Target, the quinol monooxygenase YgiN from Cytophagales: MKTVKVTYKVSSNFAVQNMDNIKAFIEDIKKMNDPAIRYVSYLGSDKQTFTHIASFENDEAQKRFLSLPSFKSFQVKRDESGLEIGQDIDELSLVAATYKLFD

Starting binder, a nanobody of 125 residues: EVQLVESGGGLVEAGGSLRLSCVASGLKFDPYSMAWFRQVPGQEREFVSHIRVRDGKTYYADSVKGRFTISRDNAKNAMYLQMNELKPDDTAVYYCAAVLGYVGDYVYAEVVNFWGQGTQVTVSS

Computed backbone of the complex, before any changes:
Amino acid sequence: MKTVKVTYKVSSNFAVQNMDNIKAFIEDIKKMNDPAIRYVSYLGSDKQTFTHIASFENDEAQKRFLSLPSFKSFQVKRDESGLEIGQDIDELSLVAATYKLFD
Amino acid sequence: EVQLVESGGGLVEAGGSLRLSCVASGLKFDPYSMAWFRQVPGQEREFVSHIRVRDGKTYYADSVKGRFTISRDNAKNAMYLQMNELKPDDTAVYYCAAVLGYVGDYVYAEVVNFWGQGTQVTVSS
């Protein structure tokens, strides 16, 4: 199992488009109906900072996600918009949860 | 627009060395990692090496470990592959690649966001 947190800040004029791009690739994740992928995206109170938390049961699940055309398109559009703060990517270790993430 | 341009390929005798360069333009992207792949005609692109942009940590395919060294110059937005002890089996087109998302030790070609045009390396016996 692998959990990754991604945080970045977009310009205020790109925030709505970034949310729409996120919704598009999330719909594709939903269509995959893949129990080995957990994904959530949050918008910060400044309306510009996004935090994504993704968990993958195995490397194959991560590969299937990262290769999605809509996710790749989102990545390119986000970066081309001119990030105010570049992405900070951190691999997280699970300490505890009130529910099973997988199984 | 992001462009990756490789250079430094050529013909070299077995046991020799080459240094490949990749220059990235379009500094609007924020890659997690930069990578080298290679391809022999009729085969899929093979992972060679990658370097994590944030801290410079390096990773190598087993077939090149100890012989190849990847490095990066952040100021020039350039990446290099020093190839020593070259073998005929190293003959391929070498591609620079950029990966925007998190990857571990190995990079699958399917997750690559940007590719260069490639540079030919030919190792004669």
């Amino acid at each position: 199992m692998k959990t990754v947190k991604v945080t970045y800040k977009v310009s205020s004029n790109f925030a709505v488009q970034n949310m729409d791009n996120i919704k598009a690739f999330i719909e594709d994740i939903k269509k995959m109906n893949d129990p080995a992928i957990r994904y959530v995206s949050y918008l910060g109170s400044d309306k510009q900072t996004f935090t994504h938390i993704a968990s993958f049961e195995n490397d194959e699940a991560q590969k299937r996600f990262l290769s999605l055309p809509s996710f790749k398109s989102f990545q390119v559009k986000r970066d081309e918009s001119g990030l105010e703060i570049g992405q900070d990517i951190d691999e997280l270790s699970l300490v505890a949860a009130t529910y099973k993430l997988f199984d | 627009e992001v462009q990756l341009v490789e250079s430094g390929g050529g013909l070299v005798e077995a046991g020799g060395s080459l240094r490949l360069s990749c220059v990235a333009s379009g500094l609007k992207f924020d890659p997690y990692s930069m990578a080298w792949f290679r391809q022999v005609p009729g085969q899929e692109r093979e992972f060679v090496s990658h370097i994590r942009v944030r801290d410079g940590k390096t990773y190598y395919a087993d077939s090149v470990k100890g012989r190849f060294t990847i490095s990066r110059d952040n100021a020039k937005n350039a990446m290099y592959l020093q190839m020593n002890e070259l073998k005929p089996d190293d003959t391929a087109v070498y591609y620079c690649a950029a990966v925007l998302g998190y990857v571990g030790d190995y990079v699958y070609a399917e997750v690559v966001n940007f590719w260069g045009q490639g540079t030919q390396v030919t190792v004669s016996s």

The site combined a helical surface of the target, including K63, L66, K72, Q75 and E80, with the strand residues K2, V4, I89 and E91 and the loop residue Q87. The nanobody met it mainly through CDR3, with further contacts from CDR1 and CDR2. Residues are numbered sequentially along each chain, not by an antibody scheme.

Every structure and binding effect described here was computed, so each is at best a plausible estimate, and none was measured. Each step altered the nanobody and was compared with the baseline, the best design up to that point.

## Step 1: Y108F

Replacing Y108 in CDR3 with phenylalanine left predicted affinity about the same. Both rings rested against the target's K63, which suggested that the tyrosine hydroxyl added little. The starting design remained the baseline.

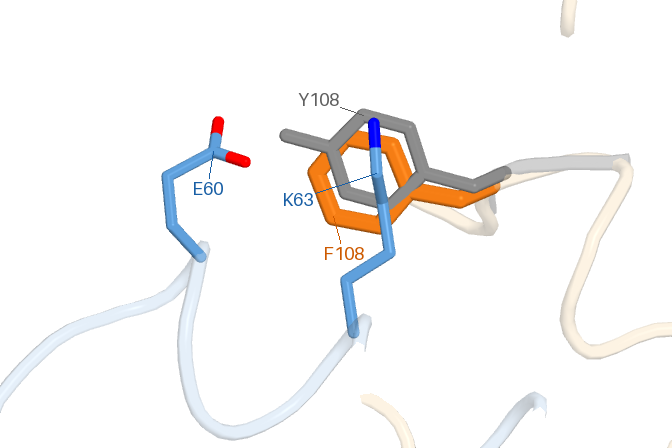
Y108F beside the target's E60 and K63, with the old side chain in gray, the new one in orange and target residues in blue. In every panel, a dashed line is a polar contact in that particular model; some don't hold up in repeat predictions, and the text doesn't count them.

## Step 2: Y108D

The predicted effect of Y108D was neutral, and it was not kept. Aspartate still lay against the target's K63 but formed no salt bridge with it. In this design, the position appeared not to need a ring.

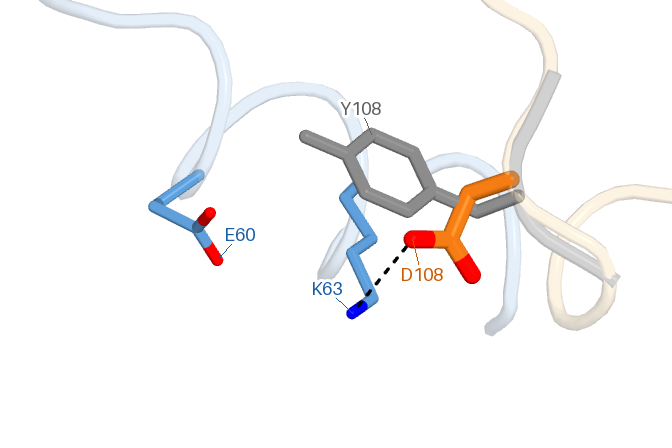
Y108D with the target's E60 and K63.

## Step 3: V112A

V112A, also in CDR3, made no real difference to predicted affinity. This residue hydrogen-bonded to the target's K72 through its backbone, which alanine could do equally well. The baseline kept valine.

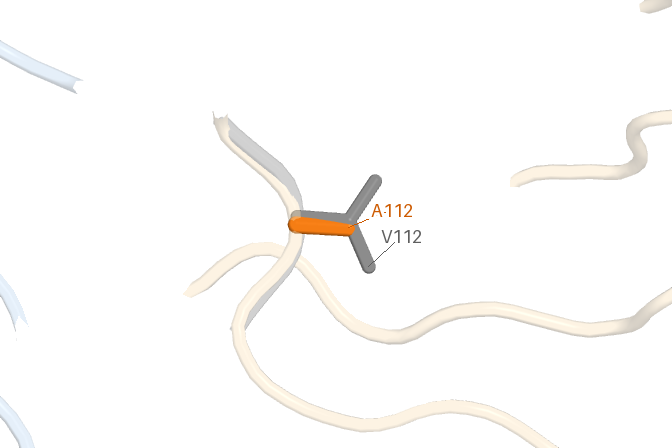
V112A, with no target residue near enough to be drawn.

## Step 4: V111I

With V111I in CDR3, predicted affinity was essentially unchanged. Valine had touched the target's K63 and L66, whereas isoleucine touched only L66. The extra carbon brought no evident benefit on this helix, so valine stayed.

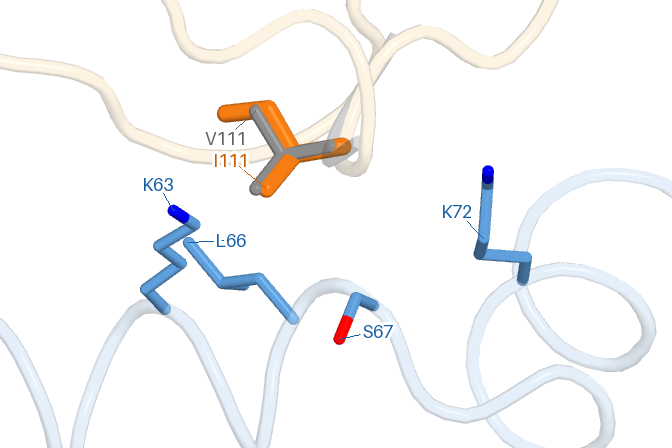
V111I with the target's K63, L66, S67 and K72.

## Step 5: G104N

G104N had a positive predicted effect and became the baseline. The CDR3 glycine had only grazed the target's K2, while asparagine lay against that lysine and hydrogen-bonded to both it and the target's Q62. An amide can accept and donate hydrogen bonds, which suits such polar neighbours. These gains presumably outweighed the accompanying loss of packing between the binder's Y102 and the target's E91.

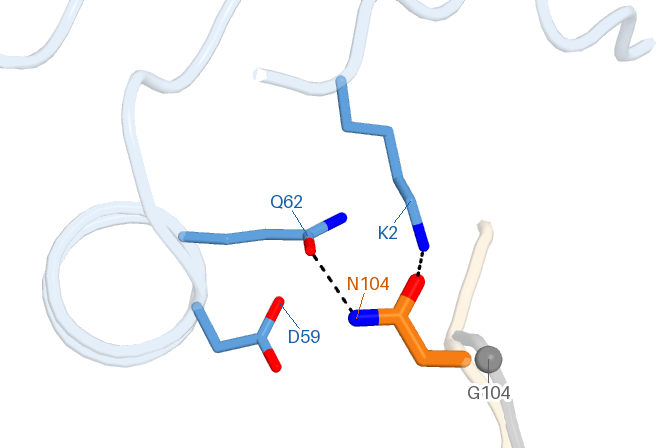
G104N with the target's K2, D59 and Q62.

## Step 6: F29S

Predicted affinity was higher with F29S in CDR1, and the replacement was carried forward. Phenylalanine had rested against the target's G82 and L83. Serine gave up that packing and hydrogen-bonded to the target's D79, a natural partner for a hydroxyl. A small polar residue seemed to suit this edge of the site, though the new bond and the removal of bulk could each have contributed.

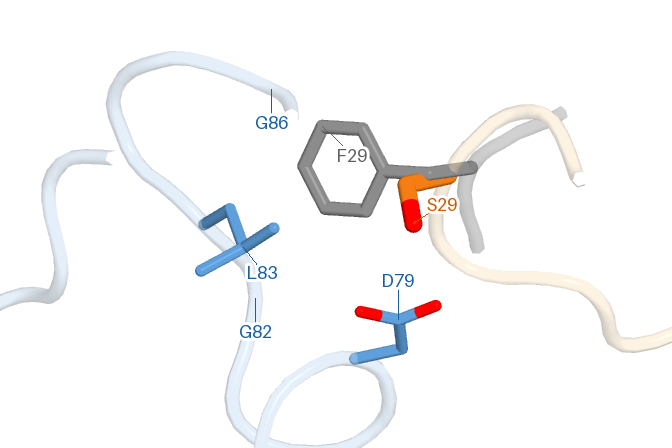
F29S with the target's D79, G82, L83 and G86.

## Step 7: N104S

N104S left predicted affinity level with the baseline. Serine preserved the hydrogen bond that asparagine was making to the target's K2. Together with step 5, this suggested that a small polar side chain mattered more than the amide itself. Asparagine was retained.

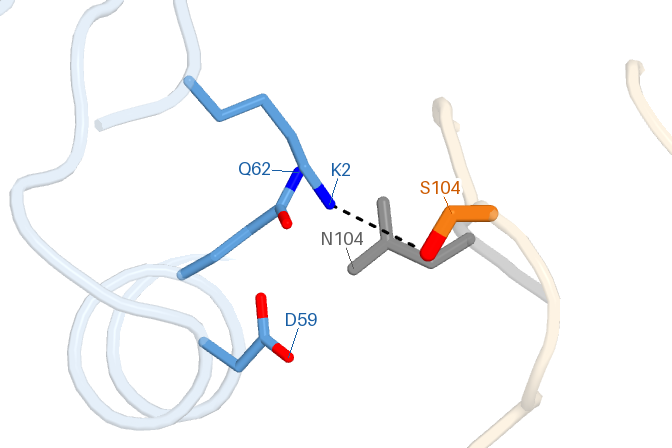
N104S with the target's K2, D59 and Q62.

## Step 8: E110Q

For E110Q in CDR3, the predicted effect was negligible. Glutamine lost the salt bridge to the target's K63 but kept the backbone hydrogen bond to the target's K72. The charge pair was apparently worth little, as is often true where water competes for both partners. The baseline kept glutamate.

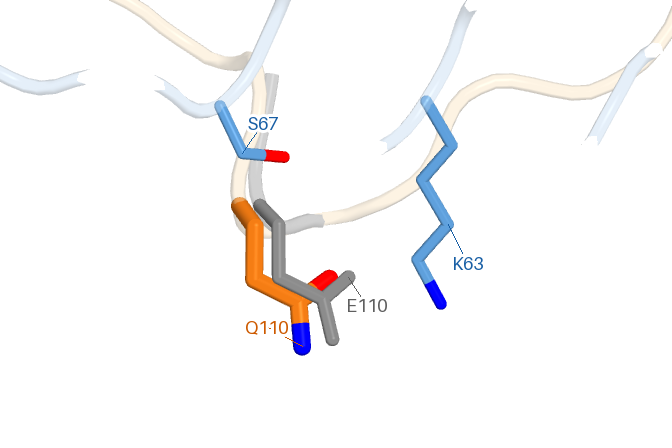
E110Q with the target's K63 and S67.

## Step 9: V111L

V111L gave much lower predicted affinity and was dropped. Leucine touched the target's L66 just as valine had, while the binder's S29 traded its hydrogen bond to the target's D79 for simple contact. These changes hardly explained so large a loss. Since isoleucine, of equal size, had been tolerated earlier, shape may have mattered: leucine branches farther from the backbone and might have crowded the helix.

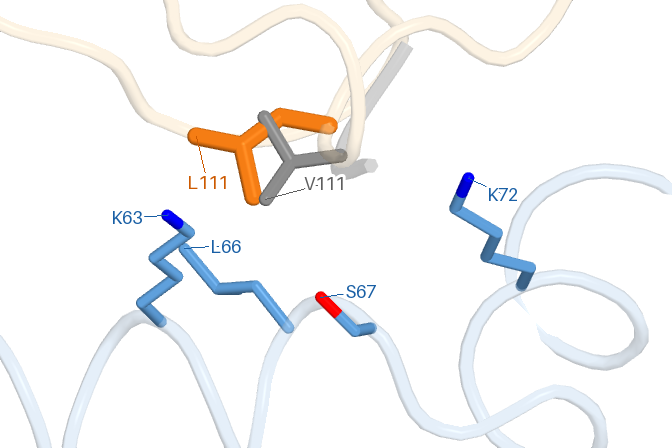
V111L with the target's K63, L66, S67 and K72.

## Step 10: Y102R

The predicted effect of Y102R in CDR3 was strongly negative, and tyrosine stayed. Its ring had covered the target's K2, V4 and I89, with its hydroxyl bonded to the target's E91. The arginine variant could not be placed reliably, so its contacts were unknown. Arginine might in principle have paired with E91, but it probably made a poor substitute for a ring on the hydrophobic strand residues, and it would have brought positive charge close to K2.

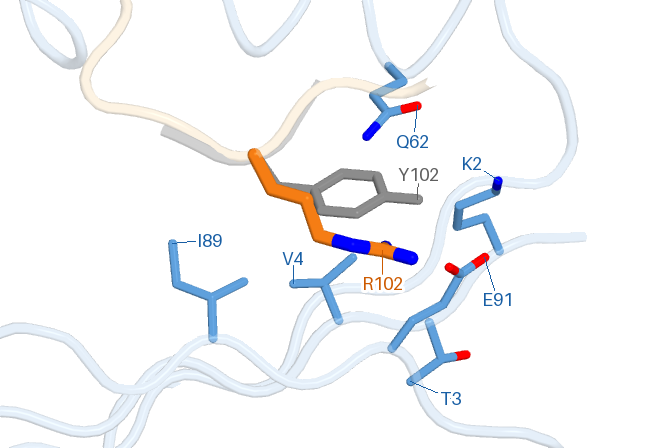
Y102R, with the variant laid onto the earlier design's pose, beside the target's K2, T3, V4, Q62, I89 and E91.

## Step 11: Y108F and V111A

Together, Y108F and V111A gave higher predicted affinity, and both entered the baseline. F108 lay across the target's D59, Q62 and K63, where tyrosine had reached only K63. A111 merely brushed the target's L66 and K72, in place of valine's firmer contact with L66. Elsewhere, the binder's E110 gained packing against the target's K63, and its S29 switched its hydrogen bond to the backbone of the target's D79.

A smaller residue at 111 may have let the ring settle closer to the helix. Y108F alone had been neutral, but in an earlier design, and V111A was never tried alone, so neither could take the credit.

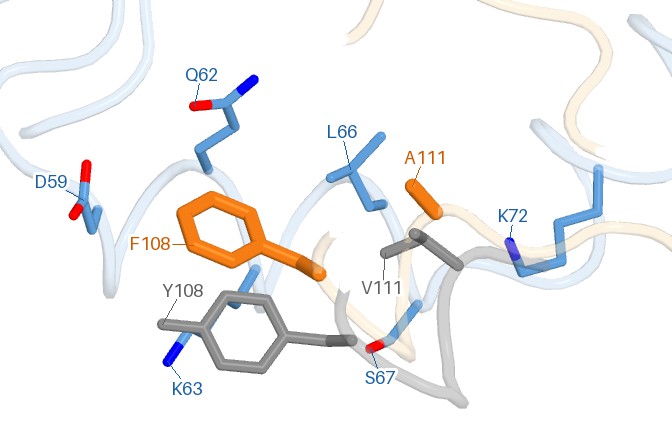
Y108F and V111A with the target's D59, Q62, K63, L66, S67 and K72.

## Step 12: F108E

Predicted affinity was far lower with F108E, which was discarded. Glutamate lost the ring's contact with the target's D59 and Q62 and scarcely reached K63, although the binder's L100 gained contact with the target's D79. An acid at 108 had been harmless in step 2, when the ring it replaced touched only K63. The likely difference was that the ring now had more packing to lose, and repulsion from D59 may have added to the cost.

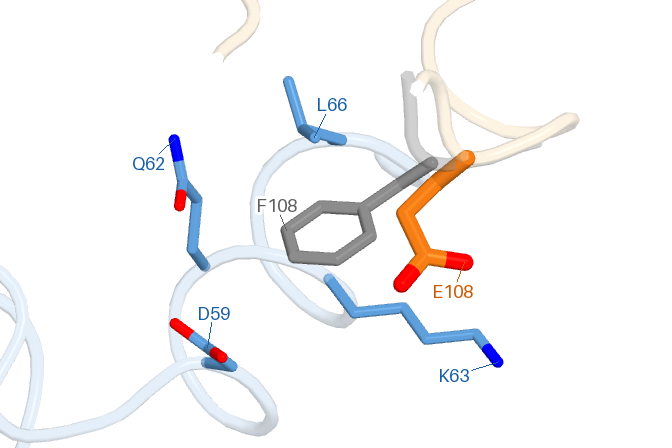
F108E with the target's D59, Q62, K63 and L66.

## Step 13: S33A

S33A in CDR1 had a positive predicted effect and was adopted. Neither serine nor alanine made lasting contact with the target, so the benefit was presumably indirect, perhaps a shift in how the loops sat. The binder's R54 gained a hydrogen bond to the backbone of the target's Q87, and its Y102 gained both packing and a hydrogen bond with the target's K2. Meanwhile, the binder's F114 lost contact with the target's V76.

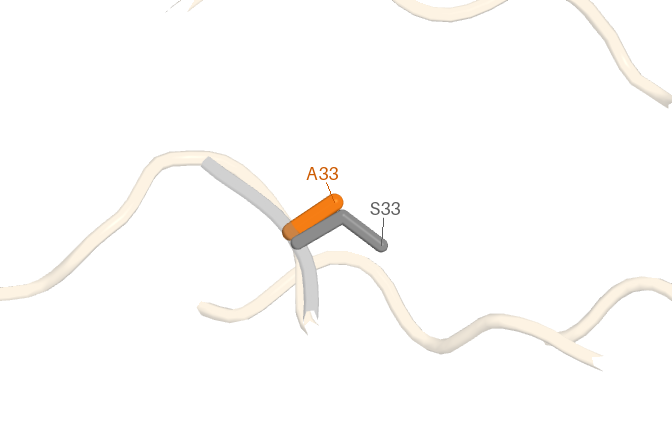
S33A, with no target residue close enough to appear.

## Step 14: R54N and L100F

Combining R54N in CDR2 with L100F in CDR3 gave lower predicted affinity, and neither was kept. N54 had no stable contact, so the arginine's bond to the backbone of the target's Q87 was lost. F100 retained the backbone hydrogen bonds to the target's R78 and Q87, but its packing moved from Q75 and V76 to V76 and D79. The binder's S29 and F114 picked up contacts with the target's D79 and V76, respectively. Either the lost bond or the larger ring could have been responsible.

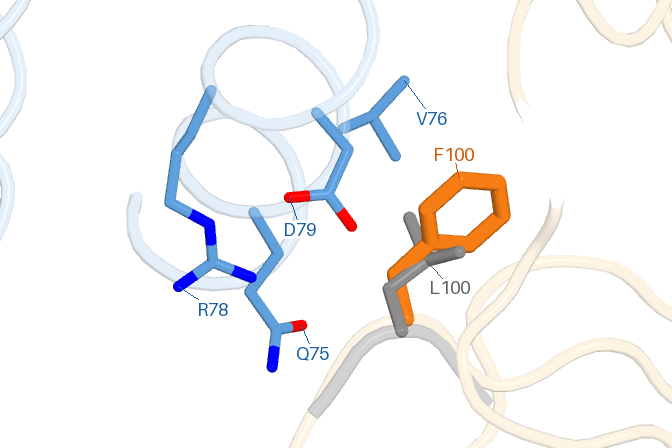
L100F with the target's Q75, V76, R78 and D79.

## Step 15: A111W

A111W had a strongly negative predicted effect, so alanine stayed. Tryptophan touched the target's K63 as well as L66, but the surrounding contacts rearranged. The binder's L100 lost its backbone bond to the target's R78, Y102 its hydrogen bond to the target's K2, and F108 its packing against the target's D59.

New contacts from the binder's R54, L100 and N104, to the target's D88, D79 and K2 respectively, did not compensate, even though the first was a salt bridge. The bulky indole probably pushed CDR3 out of position.

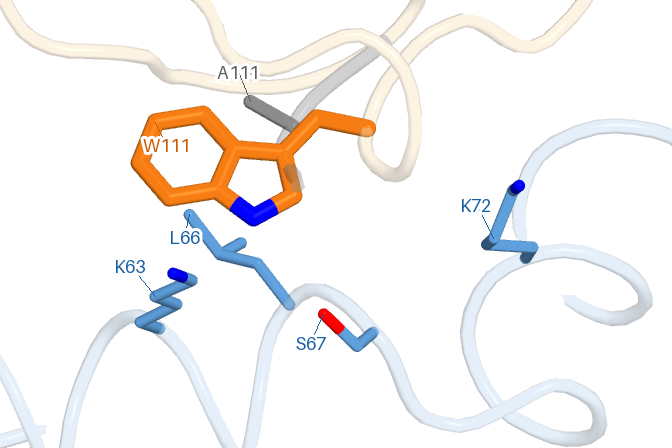
A111W with the target's K63, L66, S67 and K72.

## Step 16: R54I

With R54I, predicted affinity hardly moved, and the baseline kept arginine. Isoleucine lost the hydrogen bond to the backbone of the target's Q87 and made no persistent contact of its own. That bond therefore seemed dispensable. This pointed toward L100F as the cause of the loss in step 14, although asparagine at 54 was never tested alone.

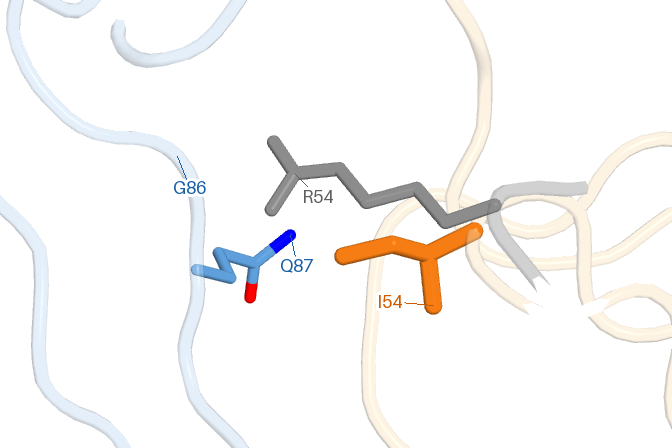
R54I with the target's G86 and Q87.

## The design and the target's preferences

The best design overall was the baseline set in step 13: EVQLVESGGGLVEAGGSLRLSCVASGLKSDPYAMAWFRQVPGQEREFVSHIRVRDGKTYYADSVKGRFTISRDNAKNAMYLQMNELKPDDTAVYYCAAVLGYVNDYVFAEAVNFWGQGTQVTVSS

It carried F29S, S33A, G104N, Y108F and V111A. Its predicted affinity was much higher than that of the starting nanobody, and its interface was modelled with confidence.

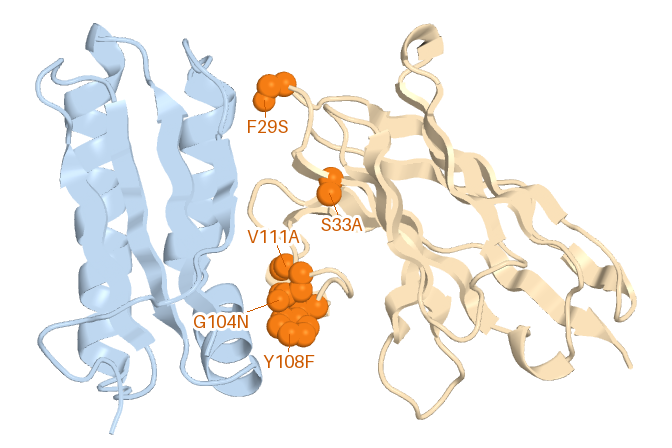
The whole final complex, with the target in pale blue, the binder in pale orange and the side chains that differ from the start as orange spheres.

The predictions favored an interface carried by CDR3. On the strands, they favored tyrosine at binder position 102, covering the target's K2, V4 and I89 and hydrogen-bonding to K2 and E91. Nearby, position 104 did well with a small polar residue, asparagine or serine, within reach of the target's K2 or Q62. On the helical surface, the preferred combination was phenylalanine at 108, across the target's D59, Q62 and K63, with alanine at 111 beside L66. The binder's L100 joined the two regions, touching the target's Q75 and V76 and bonding through its backbone to R78 and Q87.

Binder positions 110 and 112 held the target's K72 through their backbones and tolerated the modest replacements tried, while 54 did not need its arginine. In CDR1, the predictions preferred serine at 29 and alanine at 33, though neither held a steady target contact in the final model. The binder's K28, Y32 and N113 contacted the target's E80, I89 and Q75, respectively, but were never varied.

The predictions argued against arginine at 102, leucine or tryptophan at 111, glutamate at 108 once the ring there was well seated and, less certainly, phenylalanine at 100.